Designing a minibinder against a Sphingomonas DUF4142 protein

The starting design is a 77-residue minibinder that lies against a helical surface of a DUF4142 domain-containing protein from Sphingomonas.

Target sequence: MSRRETGIRTSAVFLAGAFAASGLWPLAAQQAGSRQTREFVQAAAQSDTFEELEAQTVLGQSADPQIRAFAQQMIEAHMQTTAALAAATMRAGLEPPSKAMSSDQAQWLGALQSVRGPEFDRLYVRQQVLAHRSALITEQRYASGGDQLDVKLAAASATPIIASHLQMAEQMQAKFGG

Starting binder sequence: MKLNISENDIKLFREFKEYLKELAKKKGIDFEDADKEFDYQEKQLNKAMKSGGDYEKQLDVLEKAFDVFEEFKSKLQ

Backbone model:
Amino acid sequence: MSRRETGIRTSAVFLAGAFAASGLWPLAAQQAGSRQTREFVQAAAQSDTFEELEAQTVLGQSADPQIRAFAQQMIEAHMQTTAALAAATMRAGLEPPSKAMSSDQAQWLGALQSVRGPEFDRLYVRQQVLAHRSALITEQRYASGGDQLDVKLAAASATPIIASHLQMAEQMQAKFGG
Amino acid sequence: MKLNISENDIKLFREFKEYLKELAKKKGIDFEDADKEFDYQEKQLNKAMKSGGDYEKQLDVLEKAFDVFEEFKSKLQ
């Protein structure tokens, strides 16, 4: 009996959304995957969560229009990369990653939340440059050497998005004294 | 509040170094000077992790390590 993972059709966005709303991948299809693939999928999912939570902190604390516009883009873009990664892991029959941040990322977020005023904006931009430099290499490494095709293609698709974000963060760092 | 460089940061730094080394090998680009510089930066990351400190000092060390990566990565393009 063949699986119909690519057979969802009428509106892939609708049907994929309905699967995500119901919560669980089918257990019979789920696999752990290689260590390389599990580590990448988890790192990418945690990075997206971190970026979204950092950006929400910005919208609550920063008054700078450029910082706020960047944060809004981070929420929107990383929600999209999260959805693309989830779709790729589903097509691959892999276990879904945890969406919870790592303890390290929670410390970075906590450090950001502990500062106010101009120091907040500078710290956010410093964190964003570092996080996107790390994410870009992570995506490029898996896009070039990953052993699971669907996830490899998702990494390749995310790479230019992450590179664009890094460029914007670097421009802000030059302006805000990073 | 503290922001500390972790064992995971150092593990990731080593993995990135090995990735760049493989790319340099494929392109026939010498890695000897970069290898020494990356080893130095890893030592600085370890010192920062062990000593702790405020988040500014931790970020300074991490930023320097990634500056070295970005500088070498640009030579691969």

All structures and binding outcomes here are computational estimates, and none has been measured.

The binder's N-terminal loop rests near the target's Asp104, Trp108 and Ala111, and its first helix covers Ser134, Ile137 and Arg141. Its third helix runs across Trp108, Leu123 and Leu130, forming salt bridges with Arg126 and Arg133. Each mutant is made from, and compared with, the running best, initially this design. Mutations always refer to binder residues.

What does Met1Lys/Leu12Ile/Leu59Ile/Glu63Met do? Met1 touches the target's Ala111 and Ser114, Leu12 grazes Ser134, and Leu59 rests on Trp108 and Arg126. Glu63 pairs with Arg126 and lies against Leu130.

Result: The combination is predicted to be very damaging, and no reliable binding pose emerges. Losing Glu63's charge may contribute, but the four effects cannot be separated.

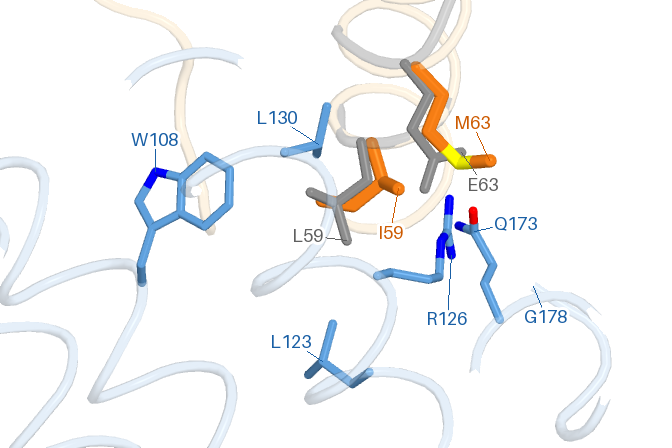
Glu63Met and Leu59Ile overlaid on the earlier pose near Trp108, Arg126 and Leu130, with old side chains gray, new ones orange and target residues blue. Each close-up shows one of several predicted models, with close polar atoms joined by dashes; a bond that most other predictions lack is treated as absent in the text.

How does Phe16His fare? Phe16, in the first helix, sits against the target's Ser134 and Ile137.

Result: It is predicted to bind much worse. Histidine keeps both contacts, but the binder's Lys73 loses its hydrogen bond to Gln140. A smaller, more polar ring may cover this patch less well in these surroundings.

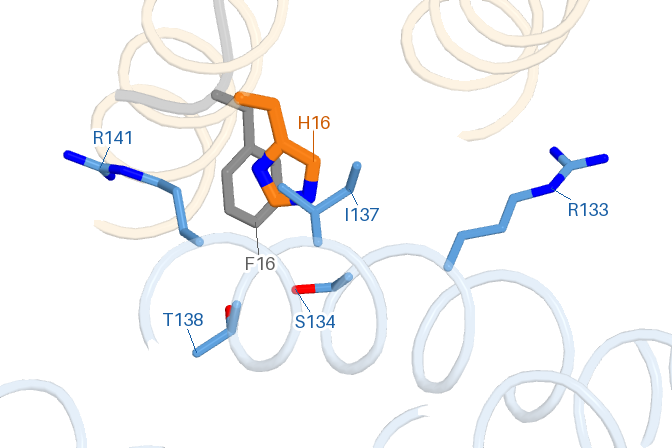
Phe16His beside the target's Ser134 and Ile137.

What follows from Glu15Thr/Leu59Gln/Asp60Thr/Asp67Tyr? Glu15 pairs with the target's Arg141 but sits near the like-charged Glu39. Leu59 touches Trp108 and Arg126, while Asp60 and Asp67 pair with Arg126 and Arg133, respectively.

Result: Predicted binding is severely impaired, with no dependable pose. Stripping acids from an arginine-rich face while making Leu59 polar plausibly sacrifices both attraction and hydrophobic packing.

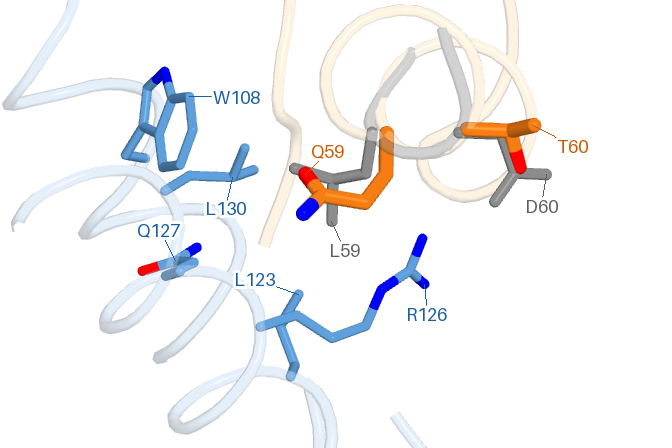
Leu59Gln and Asp60Thr overlaid on the earlier pose near the target's Trp108 and Arg126.

What is the effect of Leu3Val? Leu3, in the N-terminal loop, leans on the target's Trp108.

Result: This mutation is predicted to be advantageous and becomes the running best. Val3 contacts Gln107 instead, and the binder's Tyr55 gains a contact with Ala111 and a hydrogen bond to Gln127. The shorter side chain may let the third helix settle more snugly.

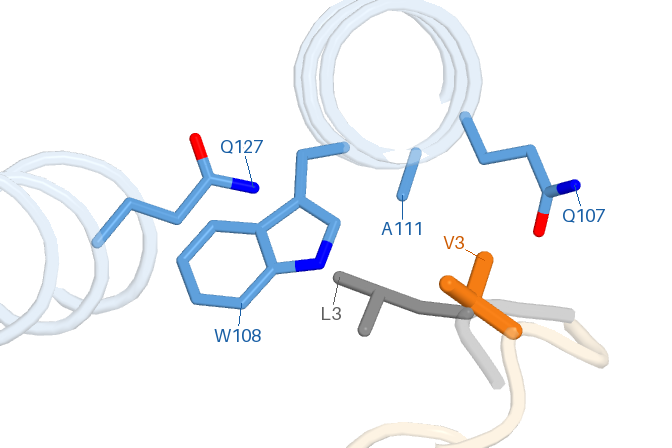
Leu3Val with the target's Gln107, Trp108, Ala111 and Gln127.

Now on the Val3 design, how does Ser6Thr/Phe16Tyr/Glu56Asp/Glu70Asp compare? Ser6 hydrogen-bonds to the target's Asp104, and Phe16 covers Ser134 and Ile137. Glu56 pairs with Arg122 and Arg126, while Glu70 touches Arg133 near the like-charged Glu170.

Result: It scores far below the running best in predicted binding, and its placement is uncertain. Each swap looks conservative, but shorter acids and bulkier side chains may together disturb the fit.

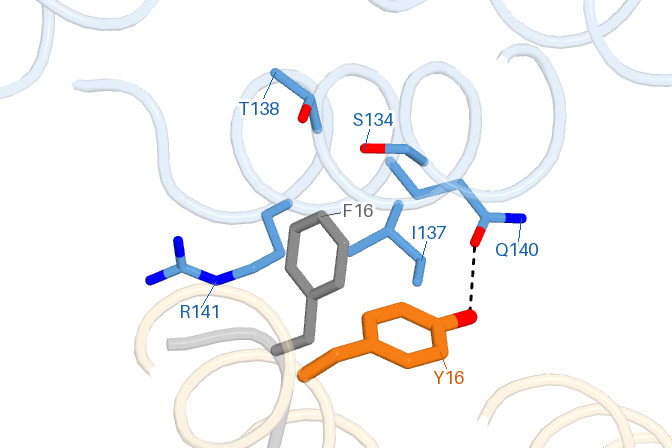
Phe16Tyr near the target's Ser134, Ile137 and Thr138.

What happens with Tyr19Phe? Tyr19, in the first helix, lies against the target's Ile137, Gln140 and Arg141 and hydrogen-bonds to the backbone of Gln140.

Result: A much weaker binder is expected, with no trustworthy pose. Phenylalanine lacks only the hydroxyl, suggesting that its hydrogen bond helps anchor this version of the binder.

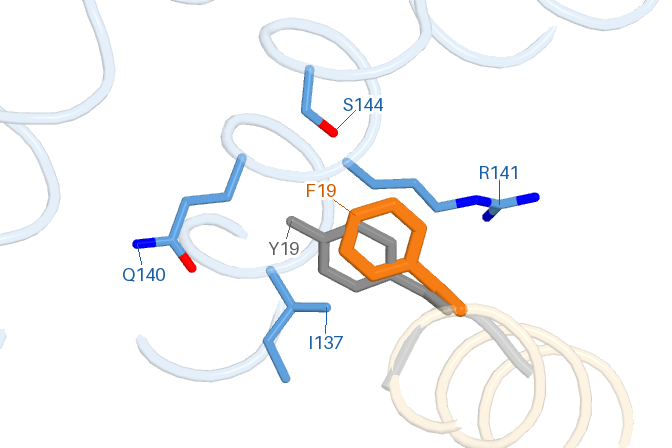
Tyr19Phe overlaid on the earlier pose beside the target's Ile137, Gln140 and Arg141.

How does Phe16His behave with Val3 present? Phe16 still contacts the target's Ser134 and Ile137.

Result: It is again predicted to be very damaging. His16 touches only Ile137. The binder's Val3, Leu12 and Leu59 gain contacts, but Tyr19 leaves Ile137 and stops packing on Gln140, and Tyr55 loses its bond to Gln127. The smaller ring seems to unsettle its neighbor Tyr19.

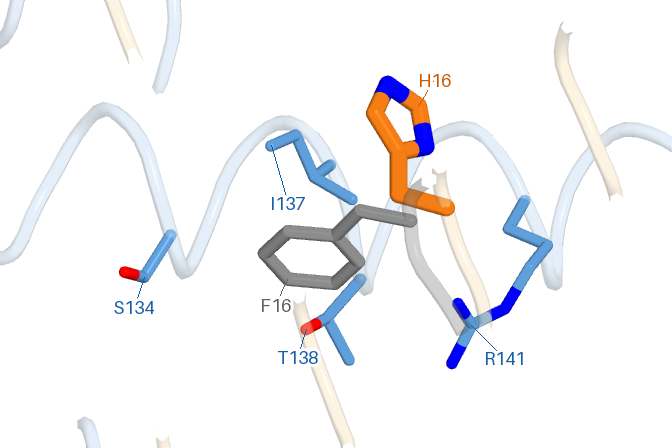
Phe16His near the target's Ser134, Ile137 and Arg141.

What about Phe16Tyr/Tyr19Leu/Phe66Ile/Glu70Asp? Phe16 and Tyr19 cover the target's surface from Ser134 to Arg141. Phe66 lies across Leu130, Arg133 and Ser134, and Glu70 touches Arg133.

Result: The mutant is predicted to bind far worse and finds no convincing pose. Replacing two broad rings with branched aliphatic groups may leave gaps, though no single mutation can be blamed.

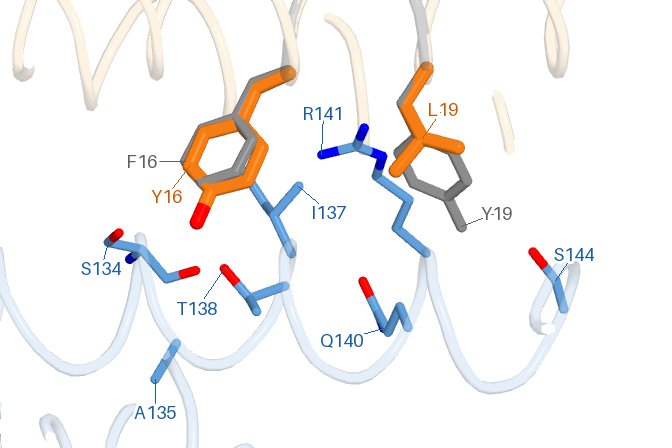
Phe16Tyr and Tyr19Leu overlaid on the earlier pose near the target's Ser134, Ile137 and Arg141.

What does Phe16Gln do in place of the ring that covers the target's Ser134 and Ile137?

Result: It is predicted to impair binding greatly. Gln16 retains only Ile137, and although the binder's Leu12 reaches Ser134, Tyr19 no longer packs against Ile137, Gln140 or Arg141. A flexible, polar side chain probably supports Tyr19 poorly.

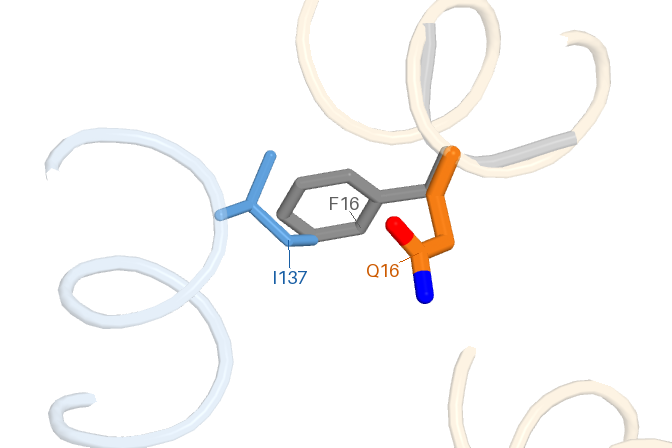
Phe16Gln beside the target's Ile137, with the old binder overlaid on the new pose.

How does Val3Met/Lys11Asn/Glu15Asp/Phe16Leu perform? Val3 touches the target's Gln107, Lys11 brushes Glu39, Glu15 pairs with Arg141 near Glu39, and Phe16 covers Ser134 and Ile137.

Result: Its predicted binding scores far below the running best. Met3 reaches Trp108, Ala111 and Gln127, but Asn11 makes no lasting contact, Asp15 only grazes Arg141, and Leu16 keeps just Ile137. The binder's Tyr19 and Tyr55 also lose packing. New contacts, including hydrogen bonds from Asn4 and Asn8, apparently cannot compensate.

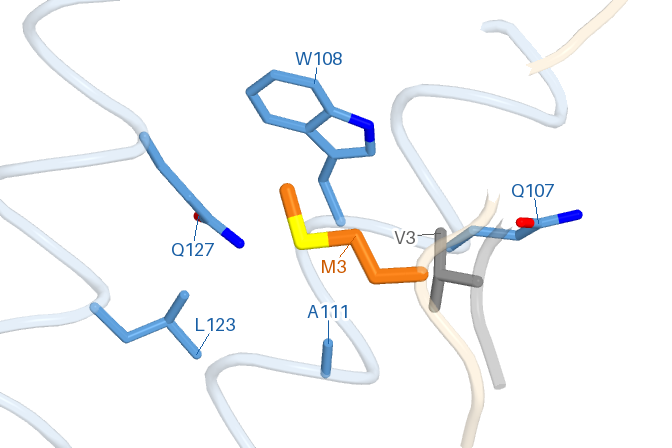
Val3Met among the target's Gln107, Trp108, Ala111 and Gln127.

What comes of Glu63Phe? Glu63, in the third helix, forms a salt bridge with the target's Arg126 and rests against Leu130.

Result: The change is predicted to be severely damaging, leaving no reliable pose. A ring might suit Leu130, but it cannot balance the arginine's charge and may be too bulky. Glutamate probably fits because it offers both a nonpolar stem and a charged tip.

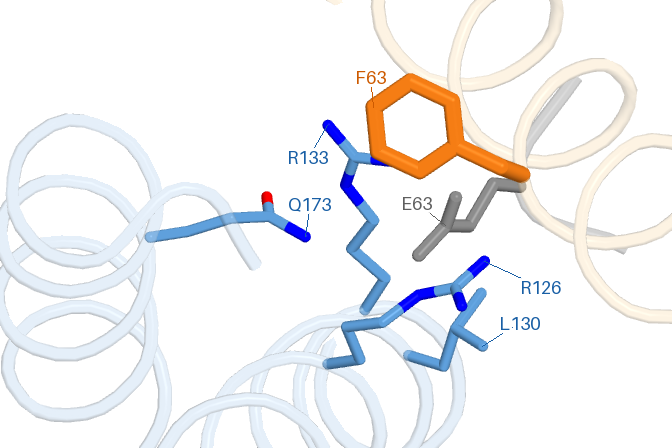
Glu63Phe overlaid on the earlier pose near the target's Arg126 and Leu130.

How does Glu56Asp do alone? Glu56, also in the third helix, pairs with the target's Arg122 and Arg126.

Result: This mutant is expected to be a much weaker binder. Asp56 keeps Arg126 but loses Arg122, probably because it is one carbon shorter. That loss may not explain the full size of the drop.

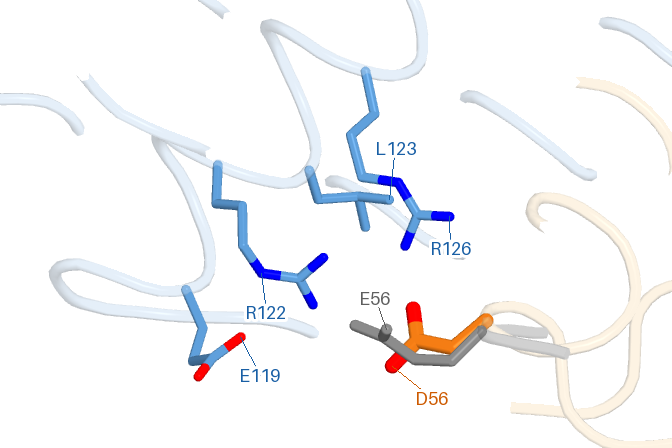
Glu56Asp with the target's Arg122 and Arg126.

What is the outcome of Met1Ser/Ser6Asn/Tyr19Lys/Glu56Lys? Met1 touches the target's Ala111, Ser6 bonds to Asp104, Tyr19 lies on Ile137, Gln140 and Arg141, and Glu56 pairs with Arg122 and Arg126.

Result: Binding is predicted to be far worse, and the pose is unresolved. Both new lysines would face target arginines, so repulsion is a plausible contributor.

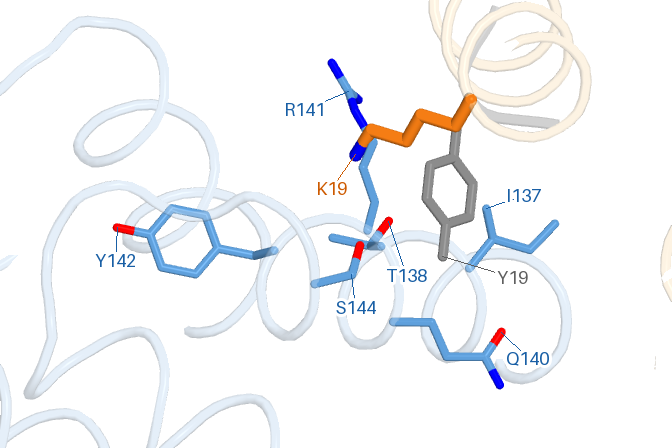
Tyr19Lys overlaid on the earlier pose near the target's Ile137, Gln140 and Arg141.

What does Val3Lys do at the loop position that touches the target's Gln107?

Result: It is predicted to impair binding, though less severely than the preceding mutant. Lys3 forms a salt bridge with Asp104 and lies against Trp108. An exposed ion pair may be worth less here than valine's compact fit.

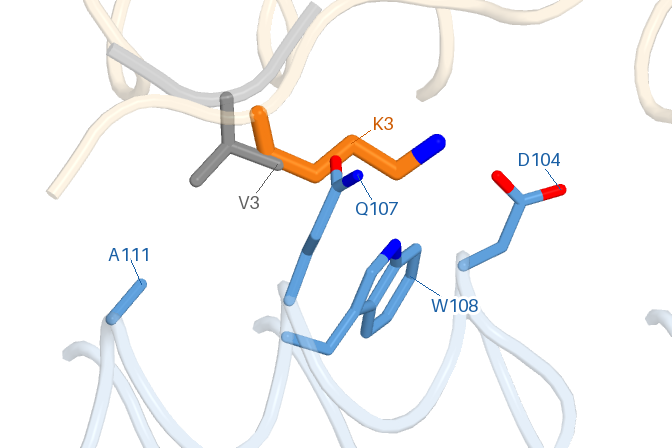
Val3Lys with the target's Asp104, Gln107 and Trp108.

How does Arg14Gln/Phe16His/Tyr19Phe/Phe69Tyr fare? Neither Arg14 nor Phe69 touches the target consistently. Phe16 covers the target's Ser134 and Ile137, while Tyr19 contacts Ile137, Gln140 and Arg141 and bonds to the Gln140 backbone.

Result: The combination is predicted to improve binding and becomes the running best. Gln14 makes no lasting contact, His16 touches Ile137, Phe19 lies on Gln140, Arg141 and Ser144, and Tyr69 reaches Ile137. The binder's Phe66 gains Ile137 and a backbone hydrogen bond to Arg133, while Leu62 leaves Leu130.

Phe16His and Tyr19Phe were each predicted to be very damaging alone, so their effects depend on their neighbors. The rings may repack jointly around Ile137, and removing Arg14's charge may suit this positive surface, but no mutation can be credited individually.

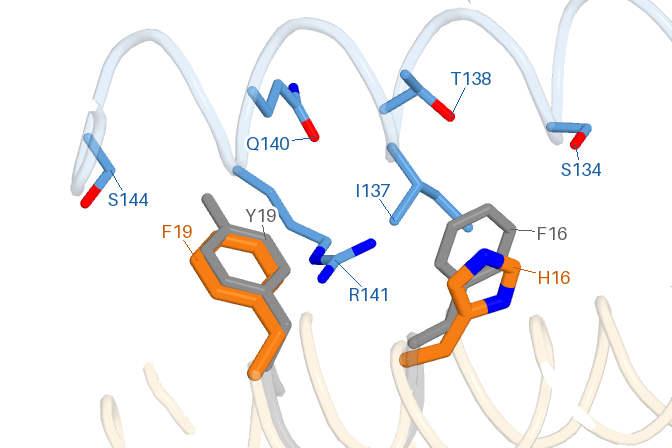
Tyr19Phe and Phe16His near the target's Ile137, Gln140, Arg141 and Ser144.

On this new background, what does Glu15Gln/Leu59Thr/Asp60Gln/Phe66Met do? Glu15 and Asp60 pair with the target's Arg141 and Arg126, respectively. Leu59 touches Trp108, Arg126 and Leu130, and Phe66 spans Leu130, Arg133, Ser134 and Ile137.

Result: It is predicted to bind much worse, with no credible pose. Neutralizing two acids while shrinking two hydrophobic side chains probably weakens charge pairing and packing together.

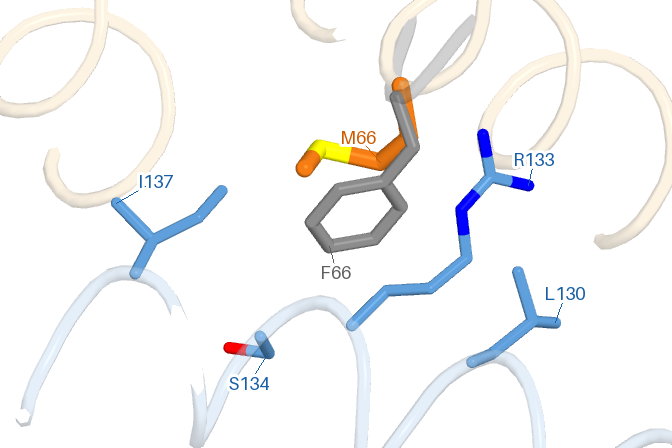
Phe66Met overlaid on the earlier pose near the target's Leu130, Arg133, Ser134 and Ile137.

The best design overall carries Leu3Val/Arg14Gln/Phe16His/Tyr19Phe/Phe69Tyr. It is predicted to bind far better than the starting design, with a confidently modelled interface.

Final binder sequence: MKVNISENDIKLFQEHKEFLKELAKKKGIDFEDADKEFDYQEKQLNKAMKSGGDYEKQLDVLEKAFDVYEEFKSKLQ

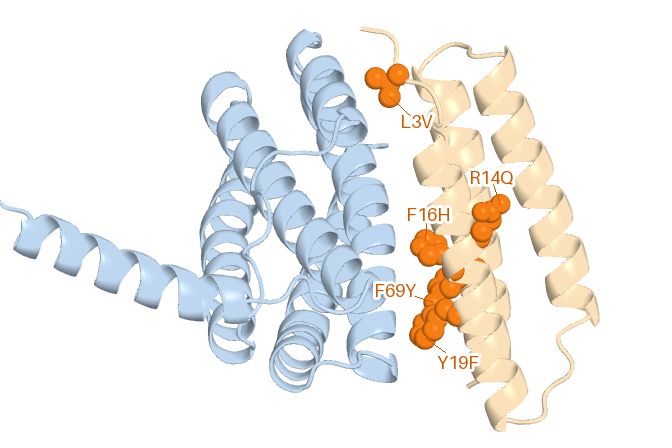
The final complex, with the target pale blue, the binder pale orange and side chains that differ from the start as orange spheres.

The predictions favor a binder that pairs hydrophobic packing with acids facing the target's arginines. In the final model, the binder's Glu15 meets Arg141, Asp60 and Glu63 meet Arg126, and Asp67 and Glu70 meet Arg133. Single mutations support glutamate at 63 and, in the Val3 design, at 56. Leu59, Leu62 and Phe66 cover the target's Trp108 and Leu130, though none was varied alone.

At binder position 3, compact valine is favored over leucine or lysine, with Tyr55 nearby bonding to the target's Gln127. Around the target's Ile137 and Arg141, the predictions favor rings that fit as a group: His16, Phe19, Phe66 and Tyr69. They argue against changing positions 16 or 19 in isolation, shortening or removing the acids, and placing lysines opposite the target's arginines.